# Editing a nanobody against head decoration protein D

The starting design is a nanobody that uses all three CDR loops and part of its framework to meet bacteriophage lambda head decoration protein D from Cetobacterium, possibly a single domain of it. Structures and binding changes here are all computed, with nothing measured at the bench.

Target: MKKTEIKTKVLVAGNDITPTTYKMPCTAGEYKSGTIVEWDTSTKKMKPATAAANMFGIIVEDITVGENGMALVYVTGRFDFTECIIPTVHGESKLDYQIKGKEIGIFFAE

Starting nanobody: EVQLVESGGGVVQPGGSLRLSCVASRILTAIDVFAWYRQTPGNQRDWLATITGGGSTFYADSVKGRFTVSRDNAKNTVYLQMNSLRPEDTALYYCRDRLGDYWGQGTLVTVSS

Here is the predicted structure of the unmutated complex.
Amino acid sequence: MKKTEIKTKVLVAGNDITPTTYKMPCTAGEYKSGTIVEWDTSTKKMKPATAAANMFGIIVEDITVGENGMALVYVTGRFDFTECIIPTVHGESKLDYQIKGKEIGIFFAE
Amino acid sequence: EVQLVESGGGVVQPGGSLRLSCVASRILTAIDVFAWYRQTPGNQRDWLATITGGGSTFYADSVKGRFTVSRDNAKNTVYLQMNSLRPEDTALYYCRDRLGDYWGQGTLVTVSS
Repeated sequence: MKKTEIKTKVLVAGNDITPTTYKMPCTAGEYKSGTIVEWDTSTKKMKPATAAANMFGIIVEDITVGENGMALVYVTGRFDFTECIIPTVHGESKLDYQIKGKEIGIFFAE
Repeated sequence: EVQLVESGGGVVQPGGSLRLSCVASRILTAIDVFAWYRQTPGNQRDWLATITGGGSTFYADSVKGRFTVSRDNAKNTVYLQMNSLRPEDTALYYCRDRLGDYWGQGTLVTVSS
């Protein structure tokens, strides 16, 4: 009998806030499920967020985006912050993402 | 492009109620997310409440239990019902369309004894 442990990323943390998605143009690259993204007004494409204040949404699933490619992005919902991928920014914490998230319809649970 | 027009501001006594409206220039859909903010002189805008297209609502702790955000998509309008008003609620109130990043012009609320 073999025993296999599978660790599954569970990004959506509840359904009390309907998770909604929008297909967004993204800069070319690899995106992991849970990557927090921001809108780059100069390129008109999503990119990995550079600060909590710039959060637009959260990448739905692992995807490699080519030139002029698209990715699904959660724009509302309840999410597990520990499953999110964020930049390293001195002085920022989970609280900064919680504050911004409430403004845009993204709630972070424990 | 979206234009947003706030209204319903005015002078009210402490403990009173006021209902603000934000009329959008386009039909509101399930993906539209709107928020209310306020600003006092010399300070940054403070977030108050958000409503999603699906009807979910979020509130700042300072207004939770006193303010209620709602929407009427048939009228292209978002509302902020403000109850139990206090002098510290005196501010210029704005609505914002988050996906298009548009702001209204603001409506003034004065709470005076």

Numbering is sequential along each chain, without an antibody scheme. The binder's Tyr37, Trp47 and Thr50 gather around the target's helical Glu103, while CDR3's Arg98 hydrogen-bonds to the backbone of target Phe56, Val75 and Ile104. CDR1 reaches target Tyr22, and CDR2's Phe58 lies against target Ile17, Gly105 and Phe107. Each mutant is compared with the baseline, the best design so far.

## V33D+T50L

With V33D+T50L in place, the binder is predicted to fall far below the baseline. It has no reliable pose. Putting a charge beside target Ile104 could hurt, as could losing Thr50's hydrogen bonds to the target backbone at Lys102 and Glu103.

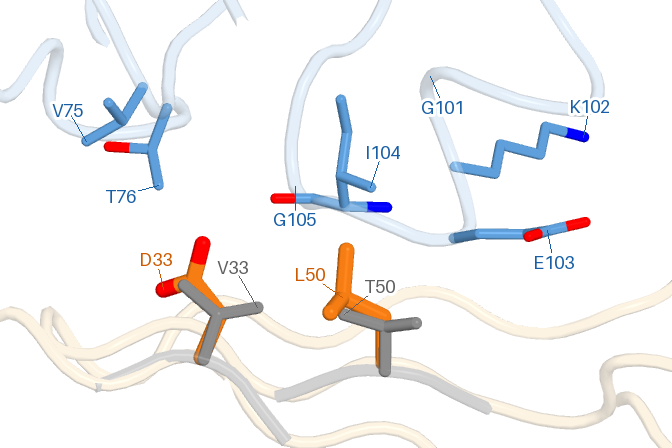
V33D+T50L overlaid on the earlier pose near target Glu103 and Ile104, with old side chains gray, new ones orange and target residues blue. Only one of the repeated predictions is pictured each time, with dashes for its possible hydrogen bonds; the text goes by what most predictions agree on, which may be fewer bonds.

## V33I+R96L+L99Y

Introducing V33I+R96L+L99Y is expected to lower binding. The edits enlarge side chains facing target Ile104 and Phe56 and remove a positive charge near target Lys100, but without a dependable pose the cause is unclear.

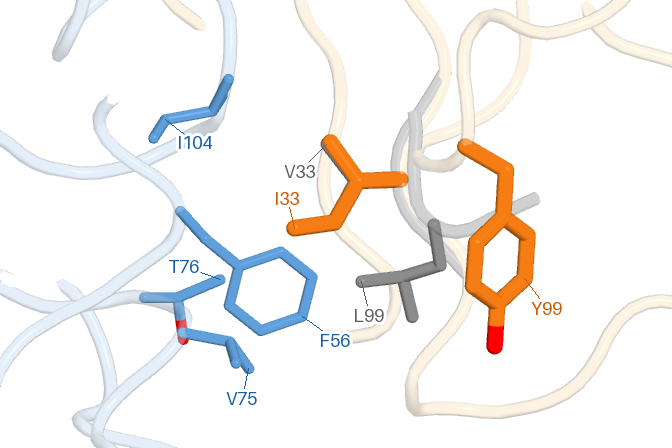
V33I and L99Y overlaid on the earlier pose near target Phe56 and Ile104.

## I31V

Should I31V be made, predicted recognition improves. Ile31 leaned on target Tyr22, whereas valine only grazes target Thr21 and Val75. The binder's Leu99 now reaches Tyr22, suggesting that the shorter side chain makes room. This becomes the baseline.

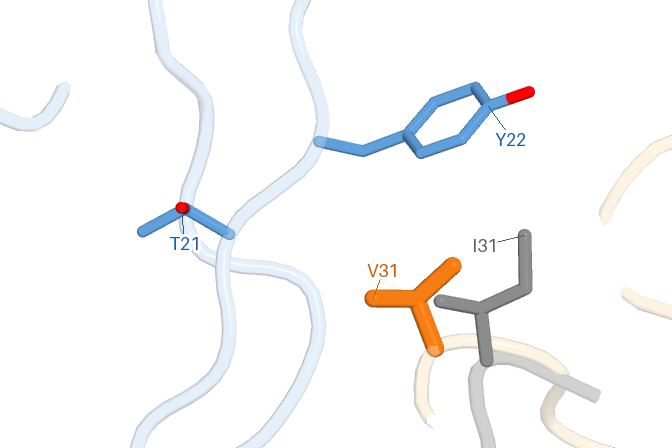
I31V beside target Thr21 and Tyr22.

## T50M

Next is T50M, modelled as a far looser binder, with no trustworthy pose. Methionine is longer and lacks the hydroxyl that lets Thr50 bond to the backbone of target Glu103, so a small polar residue probably fits better.

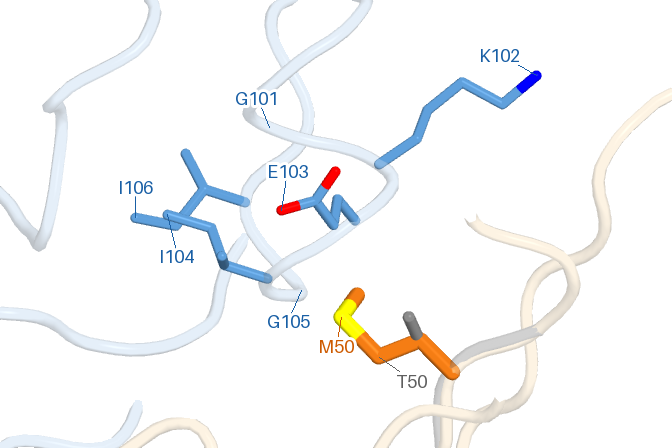
T50M overlaid on the earlier pose near target Lys102, Glu103 and Ile104.

## L99I

With L99I, the binder is predicted to outbind the baseline. Position 99 keeps target Tyr22 and trades Phe56 for Val75, which the binder's Arg98 stops leaning on. The backbone of binder Tyr59 also gains a hydrogen bond to target Lys102. Isoleucine's early branch may suit this hydrophobic patch, and the edit stays.

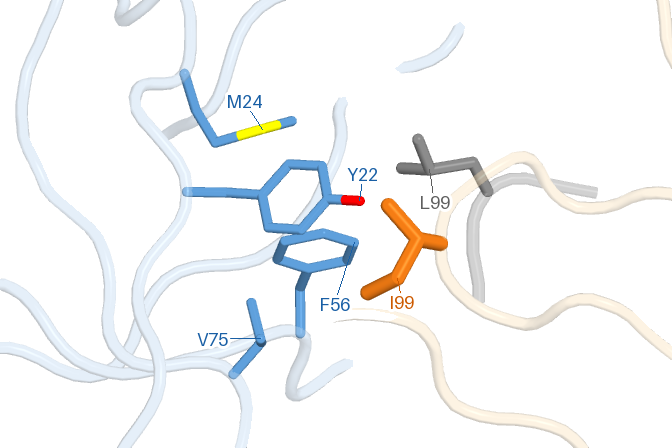
L99I among target Tyr22, Phe56 and Val75.

## A30S+V31N+G100Y

Introducing A30S+V31N+G100Y raises predicted binding. Ser30 brushes target Thr20, as alanine did. Asn31 retains valine's contact with target Tyr22 and adds a hydrogen bond to it through its own backbone, while the binder's Tyr100 skims that residue where glycine made no steady contact. No edit can be credited alone, and all three carry forward.

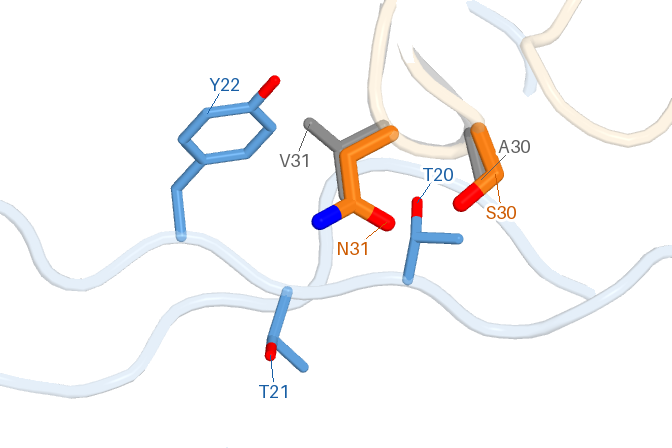
A30S and V31N beside target Thr20, Thr21 and Tyr22.

## I99M

Should I99M be made, modelled recognition deteriorates sharply. Methionine adds target Phe56 to isoleucine's partners, Tyr22 and Val75. However, the binder loses the backbone hydrogen bonds from Asn31 and Tyr59, plus Tyr37's packing against target Glu103. The longer side chain may unseat the wider interface.

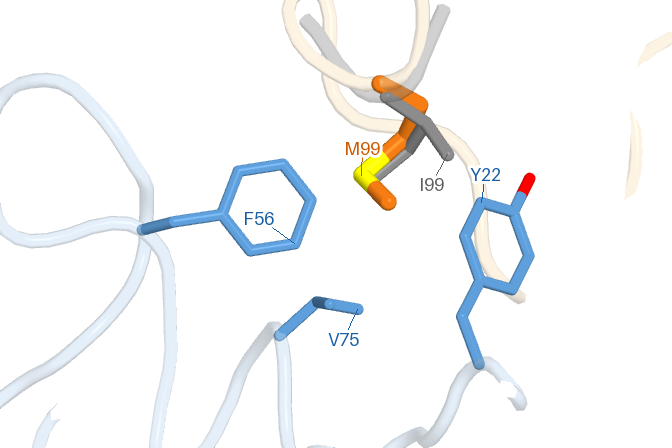
I99M among target Tyr22, Phe56 and Val75.

## T52R+F58W

T52R+F58W yields a looser predicted binder. Arg52 keeps threonine's contact with target Thr76, reaches Thr20 and bonds to the Thr18 backbone. Trp58 bonds to the target's Lys102 backbone but gives up Ile17, and binder Thr50 stops packing against target Glu103. The new bonds apparently fail to repay the lost packing.

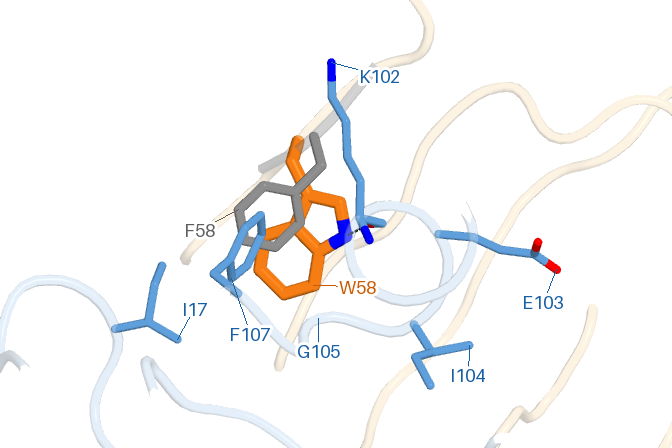
F58W near target Ile17, Lys102, Gly105 and Phe107.

## V33Y

With V33Y, the binder is expected to underperform the baseline badly, and no convincing pose emerges. Valine sat lightly against target Thr76 and Ile104, where a broad, rigid ring may not fit.

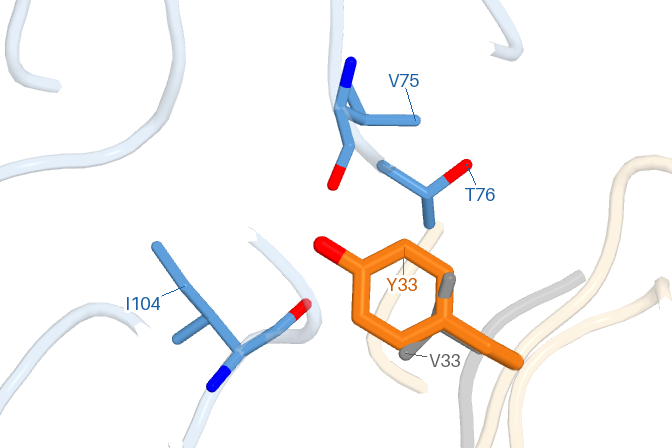
V33Y overlaid on the earlier pose near target Val75, Thr76 and Ile104.

## N31I+F58V+R98W

Introducing N31I+F58V+R98W lowers predicted binding steeply and leaves the pose uncertain. The edits replace Asn31 beside target Tyr22, remove the ring facing target Phe107, and discard Arg98's backbone-binding tip. Any could be responsible.

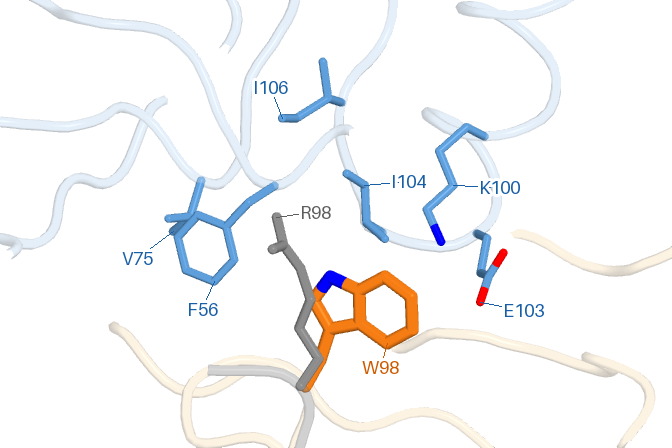
R98W overlaid on the earlier pose near target Phe56, Val75 and Ile104.

## V33F+S56T

Should V33F+S56T be made, computed recognition drops greatly. Phe33 meets target Val75, while Thr56 loses serine's faint contact with target Asp16 and Ile17. Binder Thr50 and Ile99 lose packing against target Glu103 and Val75, respectively. As with tyrosine, a ring at 33 may crowd the site.

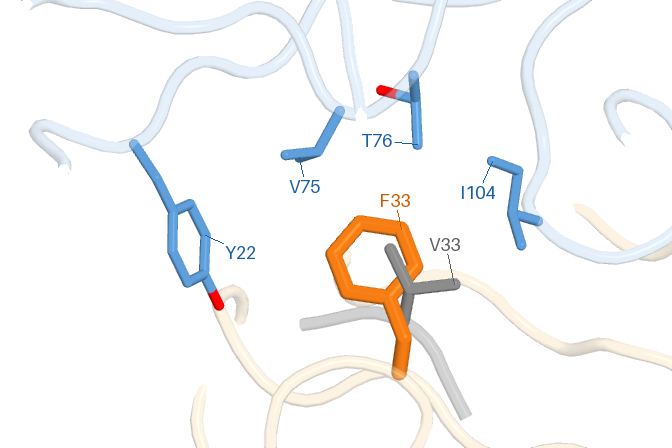
V33F near target Tyr22, Val75, Thr76 and Ile104.

## R98I

R98I is modelled as a much looser binder, without a credible pose. Isoleucine cannot reproduce arginine's hydrogen bonds to the backbone of target Phe56, Val75 and Ile104. Despite its greasy side chains, this site seems to need a hydrogen-bond donor.

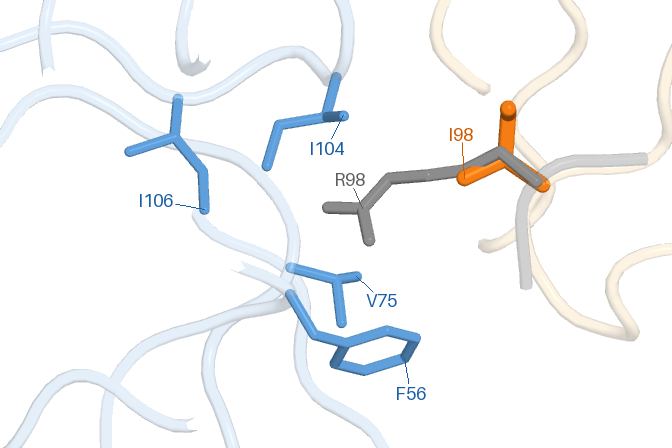
R98I overlaid on the earlier pose near target Phe56, Val75 and Ile104.

## V33R+S56T

With V33R+S56T, the binder is predicted to beat the baseline. Where valine made only light contact, Arg33 lies along target Val75, Thr76 and Ile104 and bonds to the backbone of Phe56, Val75 and Ile104. Unlike a ring, arginine can bend to deliver its donors. Thr56 settles against target Ile17.

The binder's Arg98 leaves the Phe56 backbone and sits near target Lys100, salt-bridging Glu103. Binder Asn31 switches its hydrogen bond from target Tyr22 to the Thr21 backbone, Thr50 gains target Ile104, and Tyr59 loses its bond. Both edits are kept, though their contributions are not isolated.

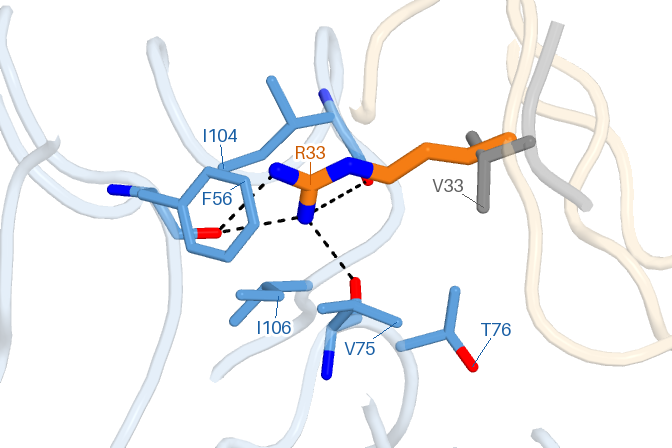
V33R among target Phe56, Val75, Thr76 and Ile104.

## T50S+T56L+R98Q

Introducing T50S+T56L+R98Q is expected to weaken binding greatly. Ser50 keeps the bond to target Glu103's backbone but sheds threonine's packing, and Gln98 trades the Glu103 salt bridge for a backbone bond. Leu56 still meets target Ile17, though binder Phe58 no longer does. New bonds from binder Tyr59 and Asp61 to target Lys102 apparently cannot compensate.

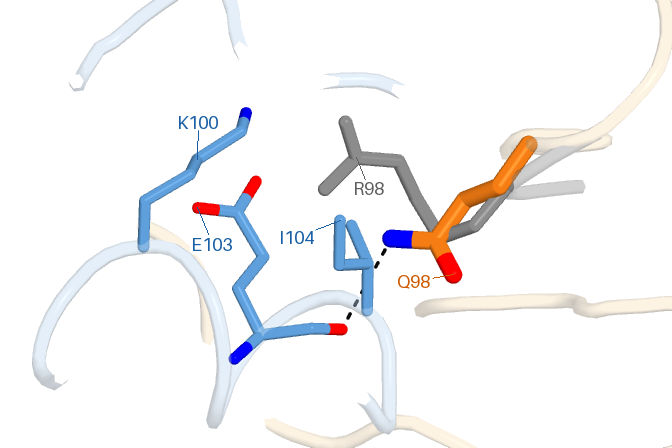
R98Q near target Lys100, Glu103 and Ile104.

## Y100I

Should Y100I be made, predicted recognition falls sharply. The binder's Tyr100 only skimmed target Tyr22, and isoleucine makes no lasting contact. So small a change does not explain so large a drop.

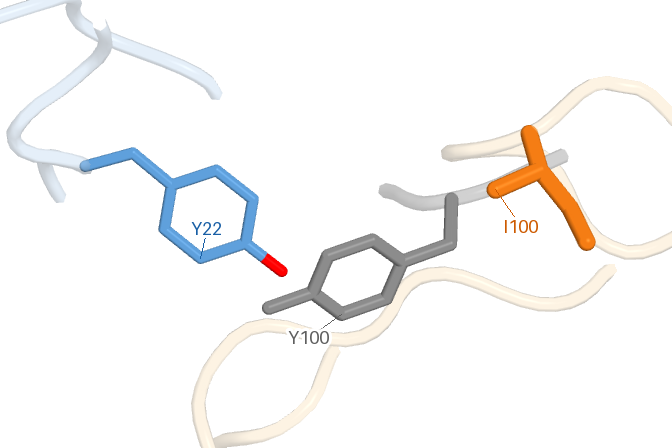
Y100I near target Tyr22.

## Y59W

Y59W gives a looser predicted binder than the baseline. Tyrosine grazed target Lys102, and Trp59 bonds to it through its own backbone. The contacts leave this decline unexplained.

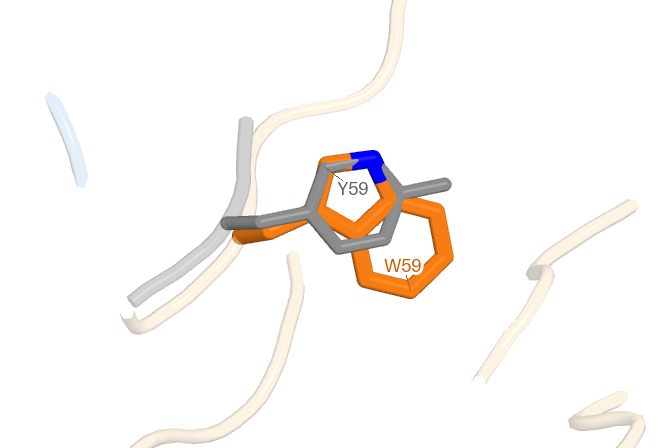
Y59W, with no target residue close enough to draw.

## N31W

With N31W, the binder is predicted to trail the baseline by a wide margin. Tryptophan keeps target Tyr22 and reaches Met24, but loses asparagine's Thr20 contact and Thr21 backbone bond. This strand seems to prefer a compact neighbor.

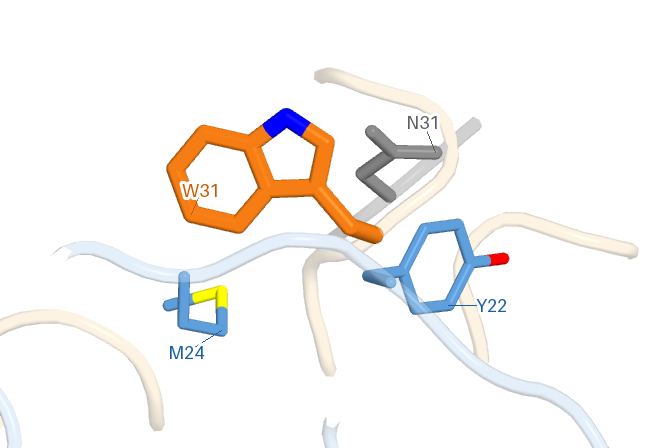
N31W near target Tyr22 and Met24, with the old binder laid onto the new pose.

## S30Y+F58Y

Introducing S30Y+F58Y lowers modelled binding greatly, leaving no reliable pose. One edit adds bulk near target Thr20, and the other brings a hydroxyl to the largely nonpolar patch at target Ile17 and Phe107. Either might interfere.

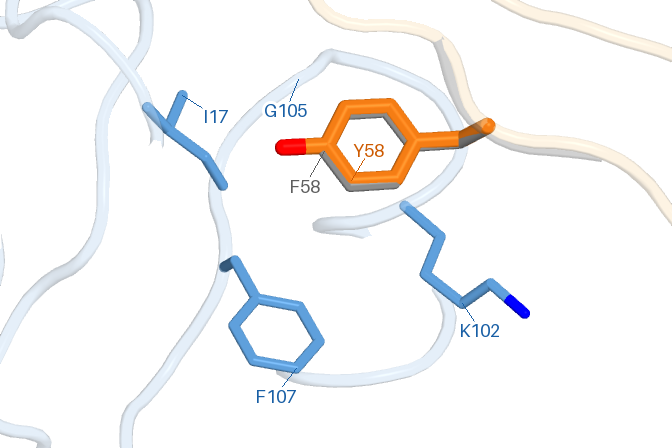
F58Y overlaid on the earlier pose near target Ile17, Gly105 and Phe107.

## What this target wants

The best design carries A30S+I31N+V33R+S56T+L99I+G100Y. It is predicted to bind far better than the start, with moderate confidence in the interface.

Final nanobody: EVQLVESGGGVVQPGGSLRLSCVASRILTSNDRFAWYRQTPGNQRDWLATITGGGTTFYADSVKGRFTVSRDNAKNTVYLQMNSLRPEDTALYYCRDRIYDYWGQGTLVTVSS

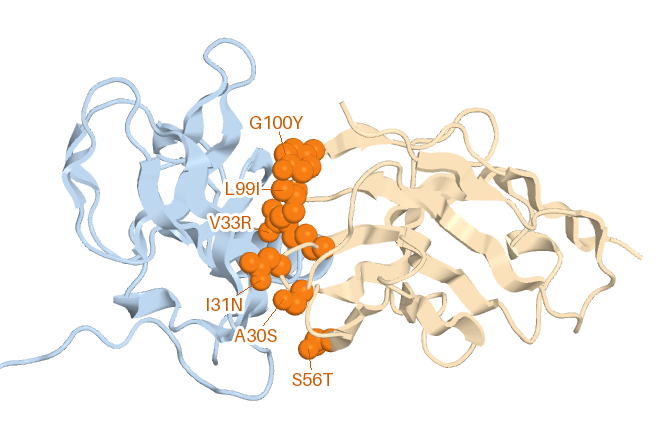
The final complex, with the target pale blue, the binder pale orange and changed side chains as orange spheres.

The predictions favor an arginine donating hydrogen bonds to the target backbone at Phe56, Val75 and Ile104, a role that passes from binder position 98 to 33. Around target Glu103, they favor small, polar Thr50, supported by the binder's untested Tyr37 and Trp47 and by salt bridges from Arg96 and Arg98.

On the flanks, they favor compact Asn31 and branched Ile99 against target Tyr22, with binder Tyr100 nearby. Binder Thr56 and Phe58 cover target Ile17 and Thr52 meets target Thr76, although these positions were edited only in combinations.

They disfavor rings at binder position 33, tryptophan at 31 or 59, methionine at 50 or 99, and isoleucine at 98 or 100. Extra local contacts often come with weaker predicted binding, especially when existing ones are lost elsewhere.